Side-chain changes in a nanobody against an HxlR-type helix-turn-helix protein

The starting design was a 117-residue nanobody modelled against an HTH hxlR-type domain-containing protein from Bacteroidota. All structures and outcomes here were computed by prediction rather than measured, and real binding may differ.

Target sequence: MKKEFRSGCPISSALDVVGDKWSLLIIRDMLIKHKKTFKEISDSDEKIAPSILSARLKLLESYKLLSKTKIPENKKENIYLLTEKGIRLTPIIVEFSLWGDTNMREFNKIKDIEGLNSDKSYIIQSVEDSYNAMVLNFQ

Starting nanobody: QVQLAESGGGLVQPGGSLRLSCSASGGTFNKYGAGWYRQAPGKQRELVASILVFGKPTTNYADSVKGRFTISRDNVEKRVYLEMNNLKPEDTAVYYCNAPNRSGSYWGQGTQVTVSS

Computed backbone of the complex, before any changes:
């Protein structure tokens, strides 16, 4: 496990863990699309390479943002689930989406995001409630 | 205060189909996220299907119902549906809809689905 951080700044410390191009997209797909397996997570529009995904999942697990387990019926595949610490990234993902929606349209053809302009707290709660309900299926 | 109501349950033979409906009274249902849940006797309540609006609508399904069940919503009628096809005896349960709201989530009484040969 890598324990080296660039500084004691909270922003810098967060970026050392999730400030790459992939970690927040992995968490987005777990939270919103309920992806749980390596195969599911690797199937994304951004096309993450398997070696990068493997390294990112290990890093995120080492910082306790997610855990892996096996289902007794399928011991060949790991099931990845976010921890409570990982789920607390939901507001950050929502704010990134809002910021990108507002500020990146002159550079990229951005898909419309239904509902983000209304109530961020309600969107965050809906995402978290849906994910937590899915997790109960594995307990 | 918003109250959720489930309807469309009943007795059906294996291989049959049912359409469940969820509506809200006293307000509008949560358009950002809703789910269908079920609880069989002696078992814990489980998520069956969910729809989440964060950008385009995203649907998720329990593995046991993938390919057979479809969640959808009707923005005009303000309803959420669960289309259940190729029903099996193990689908027998009380089905509930649920959606977060500003004052918390509410559970209705559910609608019974019984699949028997």
């Amino acid at each position: 496990m890598k324990k080296e951080f660039r500084s004691g700044c909270p922003i810098s410390s967060a970026l050392d863990v999730v400030g790459d191009k992939w970690s927040l997209l992995i968490i987005r797909d777990m939270l919103i699309k309920h992806k749980k397996t390596f195969k599911e997570i690797s199937d994304s529009d951004e096309k993450i390479a398997p070696s990068i995904l493997s390294a990112r999942l290990k890093l995120l697990e080492s910082y306790k943002l997610l855990s892996k387990t096996k289902i007794p019926e399928n011991k060949k595949e790991n099931i990845y689930l976010l921890t409570e610490k990982g789920i607390r990234l939901t507001p950050i993902i929502v704010e990134f989406s809002l910021w990108g929606d507002t500020n990146m349209r002159e550079f990229n053809k951005i898909k419309d995001i239904e509902g983000l302009n209304s109530d961020k707290s309600y969107i965050i709660q809906s995402v978290e409630d849906s994910y937590n309900a899915m997790v109960l299926n594995f307990q | 205060q918003v109250q959720l109501a489930e309807s469309g349950g009943g007795l059906v033979q294996p291989g049959g189909s049912l359409r469940l409906s969820c509506s809200a009274s006293g307000g509008t249902f949560n358009k950002y996220g809703a789910g269908w849940y079920r609880q069989a006797p002696g078992k814990q309540r489980e998520l069956v299907a969910s729809i989440l609006v964060f950008g385009k609508p995203t649907t998720n399904y329990a593995d046991s119902v993938k390919g057979r069940f479809t969640i959808s919503r009707d923005n005009v009628e303000k309803r959420v549906y669960l289309e259940m096809n190729n029903l099996k005896p193990e689908d027998t349960a009380v089905y509930y809809c649920n959606a977060p709201n500003r004052s918390g989530s509410y559970w209705g009484q559910g609608t019974q689905v019984t699949v028997s040969s």

Numbering is sequential along each chain, not an antibody scheme. The nanobody lay along the target helix running from Tyr122 to Asn137. In CDR1, Asn30 hydrogen-bonded to target Ser126, and Tyr32 rested on target Tyr122 and Ile123. In CDR2, Leu52 and Phe54 covered a largely hydrophobic patch including target Ile32, Val94, Ile123 and Val127. Pro100 of CDR3 met target Ser126 and Asp129, while framework Tyr37 and Leu47 lay against target Ala133. Each candidate was made from the incumbent, the best design so far, and compared with it.

Candidate 1. Changing tyrosine 32 to histidine and glycine 33 to arginine in CDR1 lowered predicted affinity. Tyr32 had lain against target Tyr122 and Ile123, with Gly33 grazing target Ser126, but the candidate could not be placed with confidence. A smaller ring or crowding by arginine could have been responsible. The starting design stayed.

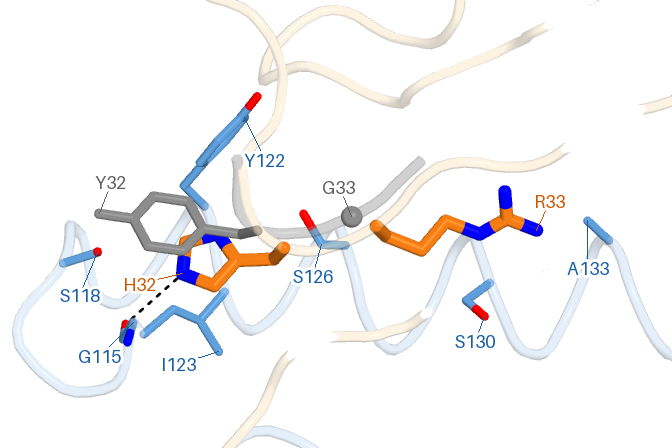
Tyrosine 32 to histidine and glycine 33 to arginine near target Tyr122, Ile123 and Ser126, with old side chains gray, new ones orange and target residues blue. In every panel, a dashed line is a polar contact in that particular model; a bond that most other predictions lack is treated as absent in the text.

Candidate 2. With glycine 55 changed to isoleucine in CDR2, predicted binding improved. Glycine had only brushed target Asp112 and Ile113, whereas Ile55 formed a backbone-to-backbone hydrogen bond with target Glu114. Binder Pro57 also gained contact with Glu114, and Arg102 with target Tyr122, although binder Lys56 approached the like charge of target Lys111. Isoleucine may have steadied CDR2 against the target loop. This became the incumbent.

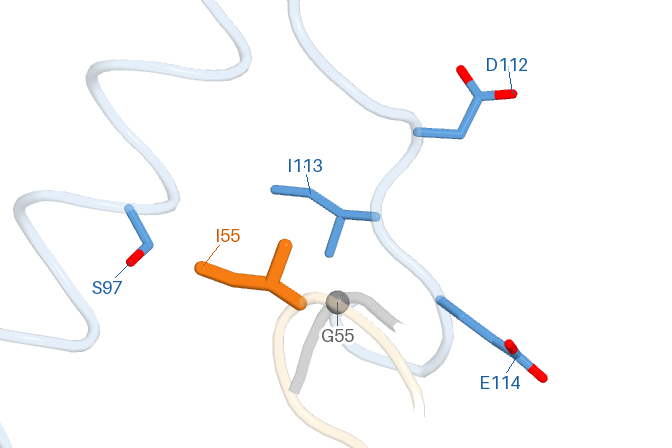
Glycine 55 to isoleucine, with target Ser97, Asp112, Ile113 and Glu114.

Candidate 3. Isoleucine 55 to tyrosine, together with arginine 102 to phenylalanine in CDR3, was predicted to be deleterious. Tyr55 leaned on target Ile113 without the backbone bond to Glu114. Phe102 found no lasting partner, where arginine had made a salt bridge to target Asp119 and touched Tyr122. Binder Asn30 also lost its bond to target Ser126. Neither change was kept.

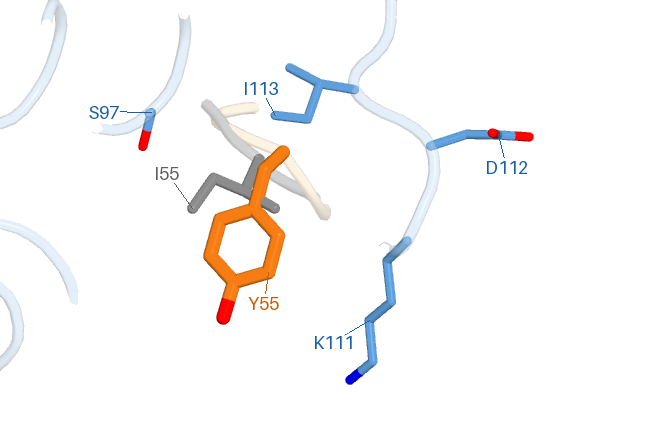
Isoleucine 55 to tyrosine, with target Ser97, Lys111, Asp112 and Ile113.

Candidate 4. On its own, isoleucine 55 to tyrosine greatly reduced predicted binding and was dropped. The arrangement bonded to target Glu114 gave way to an uncertain placement, suggesting that the large ring fitted poorly. The contacts did not explain why it had cost less alongside Phe102.

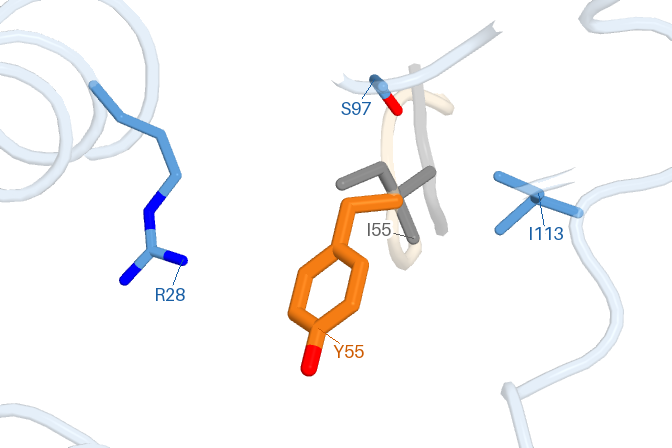
Isoleucine 55 to tyrosine, with target Arg28, Ser97 and Ile113.

Candidate 5. Predicted affinity was higher after changing arginine 102 to proline. The salt bridge to target Asp119 disappeared, but proline lay against target Ser121 and Tyr122. Binder Pro100 gained target Gln125, while Pro57 left target Glu114. A compact ring that stiffened CDR3 against the helix was perhaps worth more than a flexible charge pair. Pro102 was carried forward.

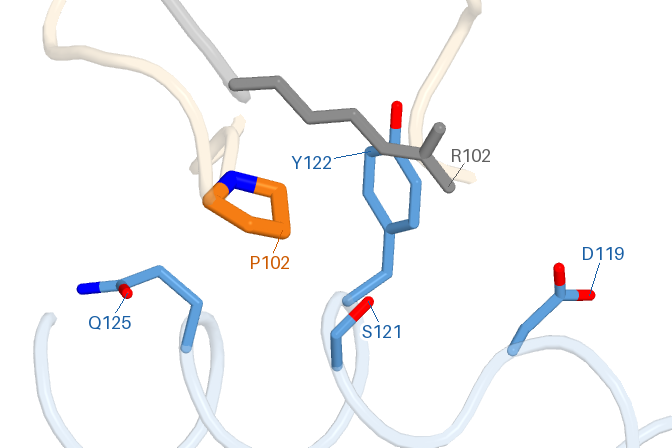
Arginine 102 to proline, with target Asp119, Ser121, Tyr122 and Gln125.

Candidate 6. Isoleucine 55 to threonine was expected to hurt badly. In this incumbent, Ile55 only skimmed target Ser97, Asp112 and Ile113, and threonine actually settled against Ile113, so the contacts did not account for the loss. A shorter, more polar side chain may have supported the loop less well. Isoleucine stayed.

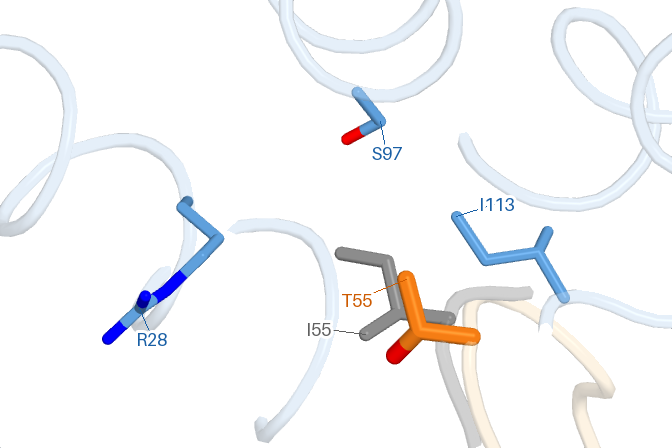
Isoleucine 55 to threonine, with target Arg28, Ser97 and Ile113.

Candidate 7. Changing asparagine 30 to aspartate in CDR1 reduced predicted binding. Asparagine had touched target Tyr122 and hydrogen-bonded to Ser126, but aspartate held neither. Binder Tyr32 also lost target Gly115 and Ile123, and Ser50 lost its bond to target Ser130. Trading a hydrogen-bond donor for a negative charge probably suited this acidic helix poorly. The incumbent stood.

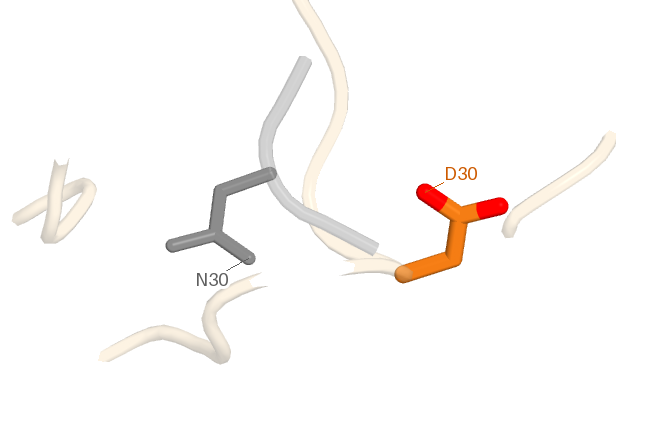
Asparagine 30 to aspartate, with the old binder laid onto the new pose and no target residue near enough to draw.

Candidate 8. Tyrosine 32 to aspartate with glycine 33 to alanine gave lower predicted affinity. Tyr32 had covered target Gly115, Asp119, Tyr122 and Ile123, hydrogen-bonding to Asp119 and the Gly115 backbone. Aspartate scarcely reached target Ser118, and alanine, like glycine, just grazed Ser126. Binder Asn30 switched its bond from target Ser126 to Ser118. Loss of the ring seemed the likelier cause, though the changes were not separated. Both were discarded.

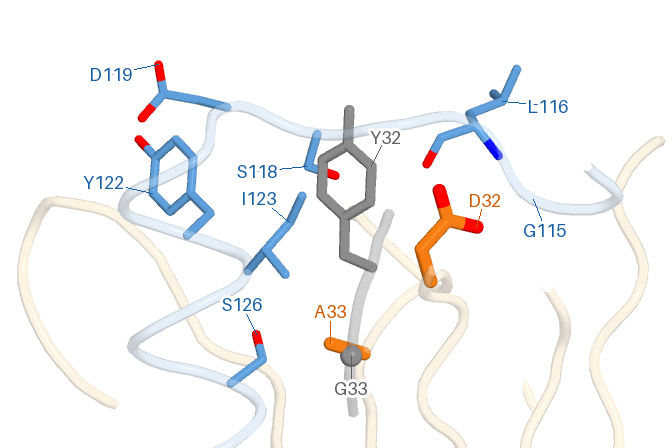
Tyrosine 32 to aspartate and glycine 33 to alanine, with target Gly115, Ser118, Asp119, Tyr122, Ile123 and Ser126.

Candidate 9. Serine 50 to tyrosine and valine 53 to arginine, both in CDR2, were together predicted to be beneficial. Ser50 had offered a hydrogen bond to target Ser130; tyrosine spread over target Asp129, Ser130 and Ala133 and bonded to Asp129. Val53 had lacked a stable partner, whereas arginine formed a salt bridge with target Glu114. Binder Tyr37 gained target Leu136 and Pro57 regained Glu114, while Pro102 left target Ser121. Broader helix coverage and complementary charge could each have contributed. Both changes entered the incumbent.

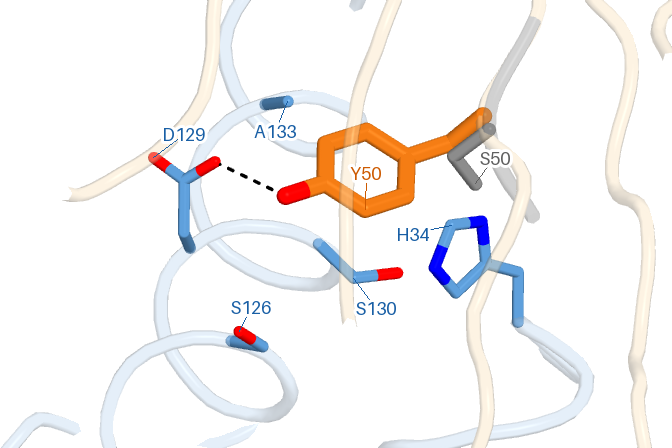
Serine 50 to tyrosine, with target Ser126, Asp129, Ser130 and Ala133.

Candidate 10. Returning isoleucine 55 to glycine made predicted affinity much lower. The incumbent's Ile55 had a backbone bond to target Glu114, while the candidate had no reliable pose. Glycine can form the same bond, so the isoleucine side chain was probably helping to position the loop. It was retained.

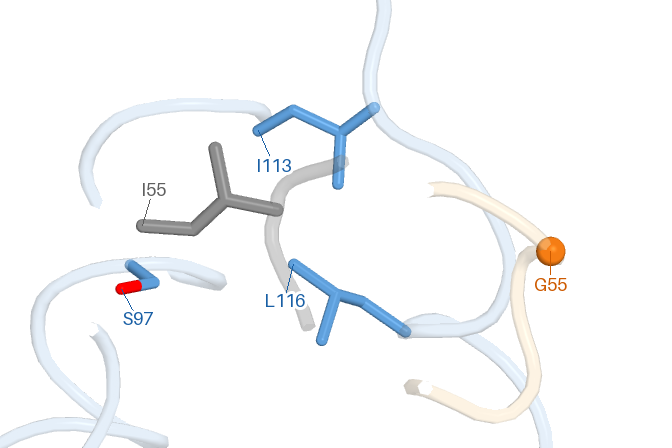
Isoleucine 55 to glycine, laid onto the earlier design's pose, with target Ser97, Ile113 and Leu116.

Candidate 11. Changing proline 57 to valine in CDR2 left predicted binding essentially unchanged. Proline had rested on target Glu114 and valine barely reached it, which suggested that this contact mattered little. The incumbent kept proline.

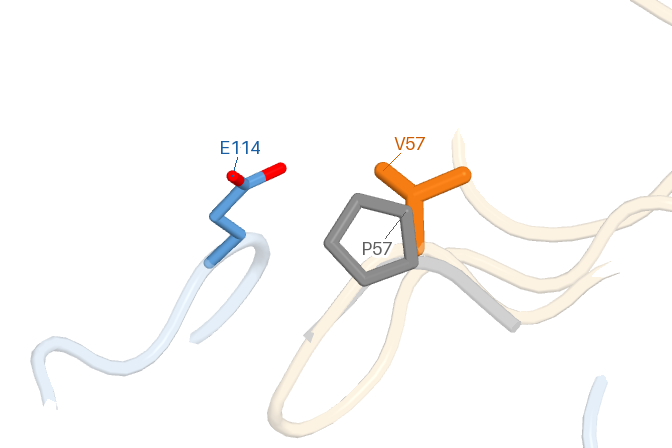
Proline 57 to valine, with target Glu114.

Candidate 12. Proline 100 to threonine in CDR3 was predicted to be strongly deleterious. Proline had sat against target Gln125, Ser126 and Asp129, and no dependable placement emerged without it. Its ring likely supplied both a close fit and a fixed backbone shape. Pro100 remained.

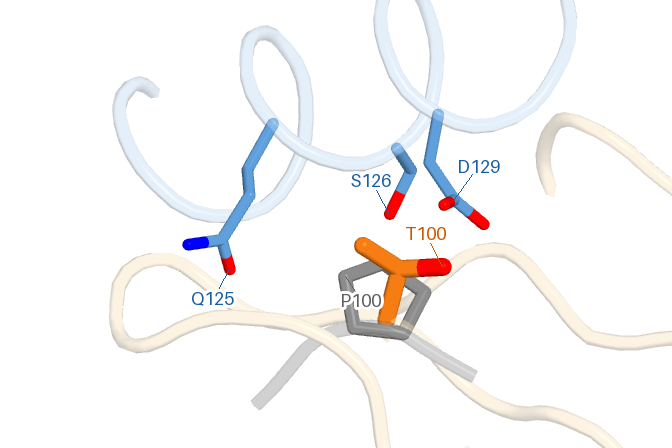
Proline 100 to threonine, laid onto the earlier design's pose, with target Gln125, Ser126 and Asp129.

Candidate 13. Predicted binding fell sharply with tyrosine 32 to leucine and tyrosine 50 to phenylalanine. Leu32 kept target Gly115 and Ile123 and added Ser118, but lost Asp119 and Tyr122. Phe50 covered the same residues as tyrosine but had no hydroxyl to bond to target Asp129. Binder Tyr37 also left target Leu136. Hydrophobic bulk alone appeared insufficient at one or both positions, and the tyrosines stayed.

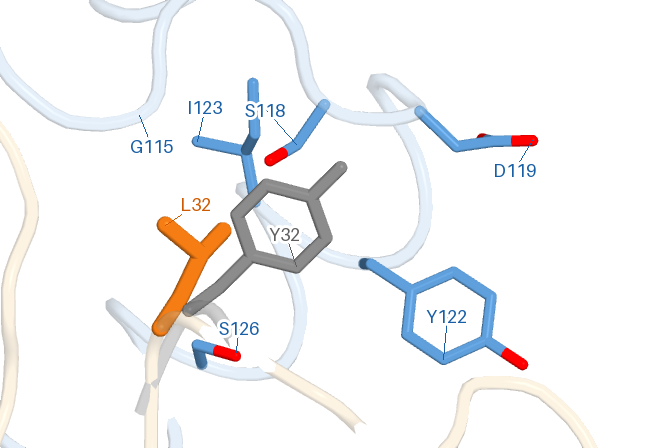
Tyrosine 32 to leucine, with target Gly115, Ser118, Asp119, Tyr122 and Ile123.

Candidate 14. Threonine 58 to serine in CDR2 was expected to hurt considerably. Threonine had pressed against target Ile32, which serine hardly touched, and binder Arg53 lost its packing against target Glu114. The threonine methyl group plausibly anchored the loop on this hydrophobic spot. The change was rejected.

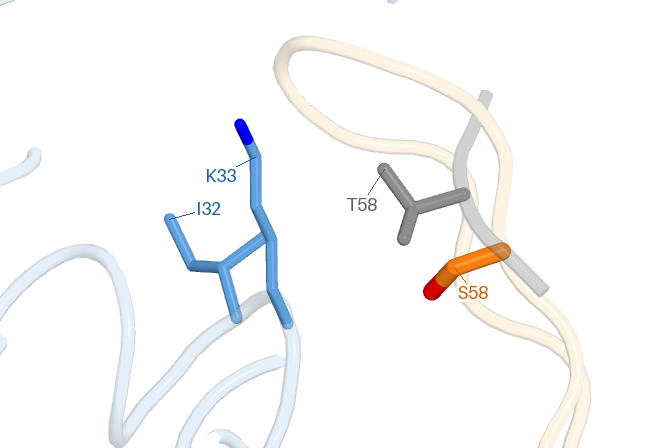
Threonine 58 to serine, with target Ile32 and Lys33.

Candidate 15. Changing tyrosine 50 to arginine and isoleucine 55 to proline left predicted affinity far lower. No trustworthy pose replaced the one in which Tyr50 bonded to target Asp129 and Ile55 to target Glu114. Arginine lacks the aromatic ring and proline has no backbone NH, so either could have been at fault. Neither was carried forward.

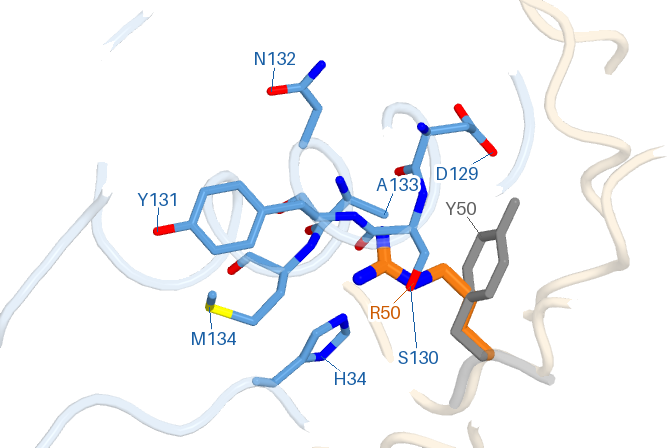
Tyrosine 50 to arginine, laid onto the earlier design's pose, with target Asp129, Ser130 and Ala133.

Candidate 16. Tyrosine 50 to serine with isoleucine 55 to valine markedly reduced predicted binding. Ser50 bonded to target Ser130 but gave up the ring's coverage and the bond to Asp129. Val55 touched target Ile113 without the backbone bond to Glu114. Binder Tyr37 left target Leu136, and Pro57 left Glu114. Either shortened side chain might have loosened the fit, and the incumbent held.

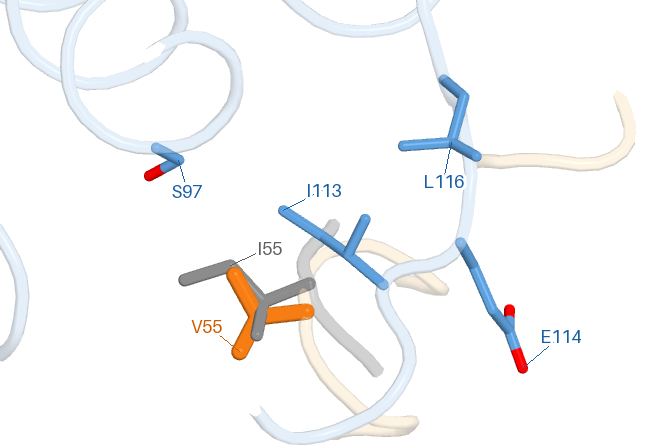
Isoleucine 55 to valine, with target Ser97, Ile113, Glu114 and Leu116.

Candidate 17. With lysine 56 to glycine and proline 57 to valine in CDR2, predicted binding improved. Lys56 had had no consistent partner and Pro57 had rested on target Glu114; both replacements merely brushed target Lys33. The gains came from their neighbors: the Ile55 backbone bonded to target Lys33, and Thr58 bonded to the target Ile32 backbone and met His34. Binder Tyr37 lost target Ala133 and Leu136, and Leu47 lost its backbone bond to target Asn137. Since Val57 alone had been predicted neutral, Gly56 probably mattered, alone or with valine, perhaps by freeing the loop and removing a positive charge near target lysines. Both changes were kept.

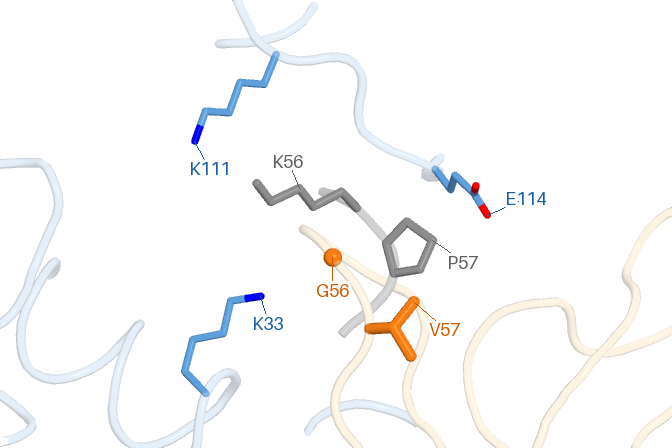
Lysine 56 to glycine and proline 57 to valine, with target Lys33, Lys111 and Glu114.

Candidate 17 was the best design overall, with a confidently modelled interface and far higher predicted affinity than the start. It carried Tyr50, Arg53, Ile55, Gly56, Val57 and Pro102.

Final nanobody: QVQLAESGGGLVQPGGSLRLSCSASGGTFNKYGAGWYRQAPGKQRELVAYILRFIGVTTNYADSVKGRFTISRDNVEKRVYLEMNNLKPEDTAVYYCNAPNPSGSYWGQGTQVTVSS

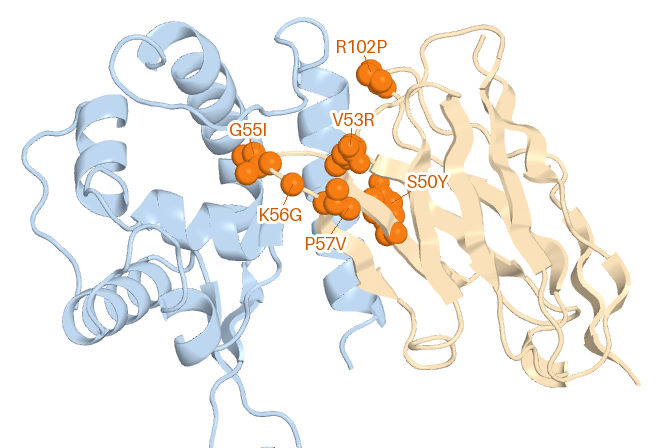
The whole final complex, with the target pale blue, the binder pale orange and side chains that differ from the start as orange spheres.

Along the target helix from Ser121 to Ala133, the predictions favored rings and neutral hydrogen bonding: binder Asn30 at target Ser126, Tyr32 over target Tyr122 and Ile123, and compact prolines at binder positions 100 and 102. Around target Ile32, they favored the methyl-bearing Thr58, beside Leu52 and Phe54, which were never varied. Isoleucine was preferred at binder position 55 over every alternative tried, even as its contacts shifted. Two pairs were favored jointly: Tyr50 across target Asp129 to Ala133 with Arg53 opposite target Glu114, and Gly56 with Val57 beside target Lys33.

The predictions argued against aspartate at binder position 30, threonine at 100, serine at 58, and glycine, threonine or tyrosine at 55. Every candidate that replaced Tyr32 or Tyr50 also had lower predicted affinity, although each carried a second change.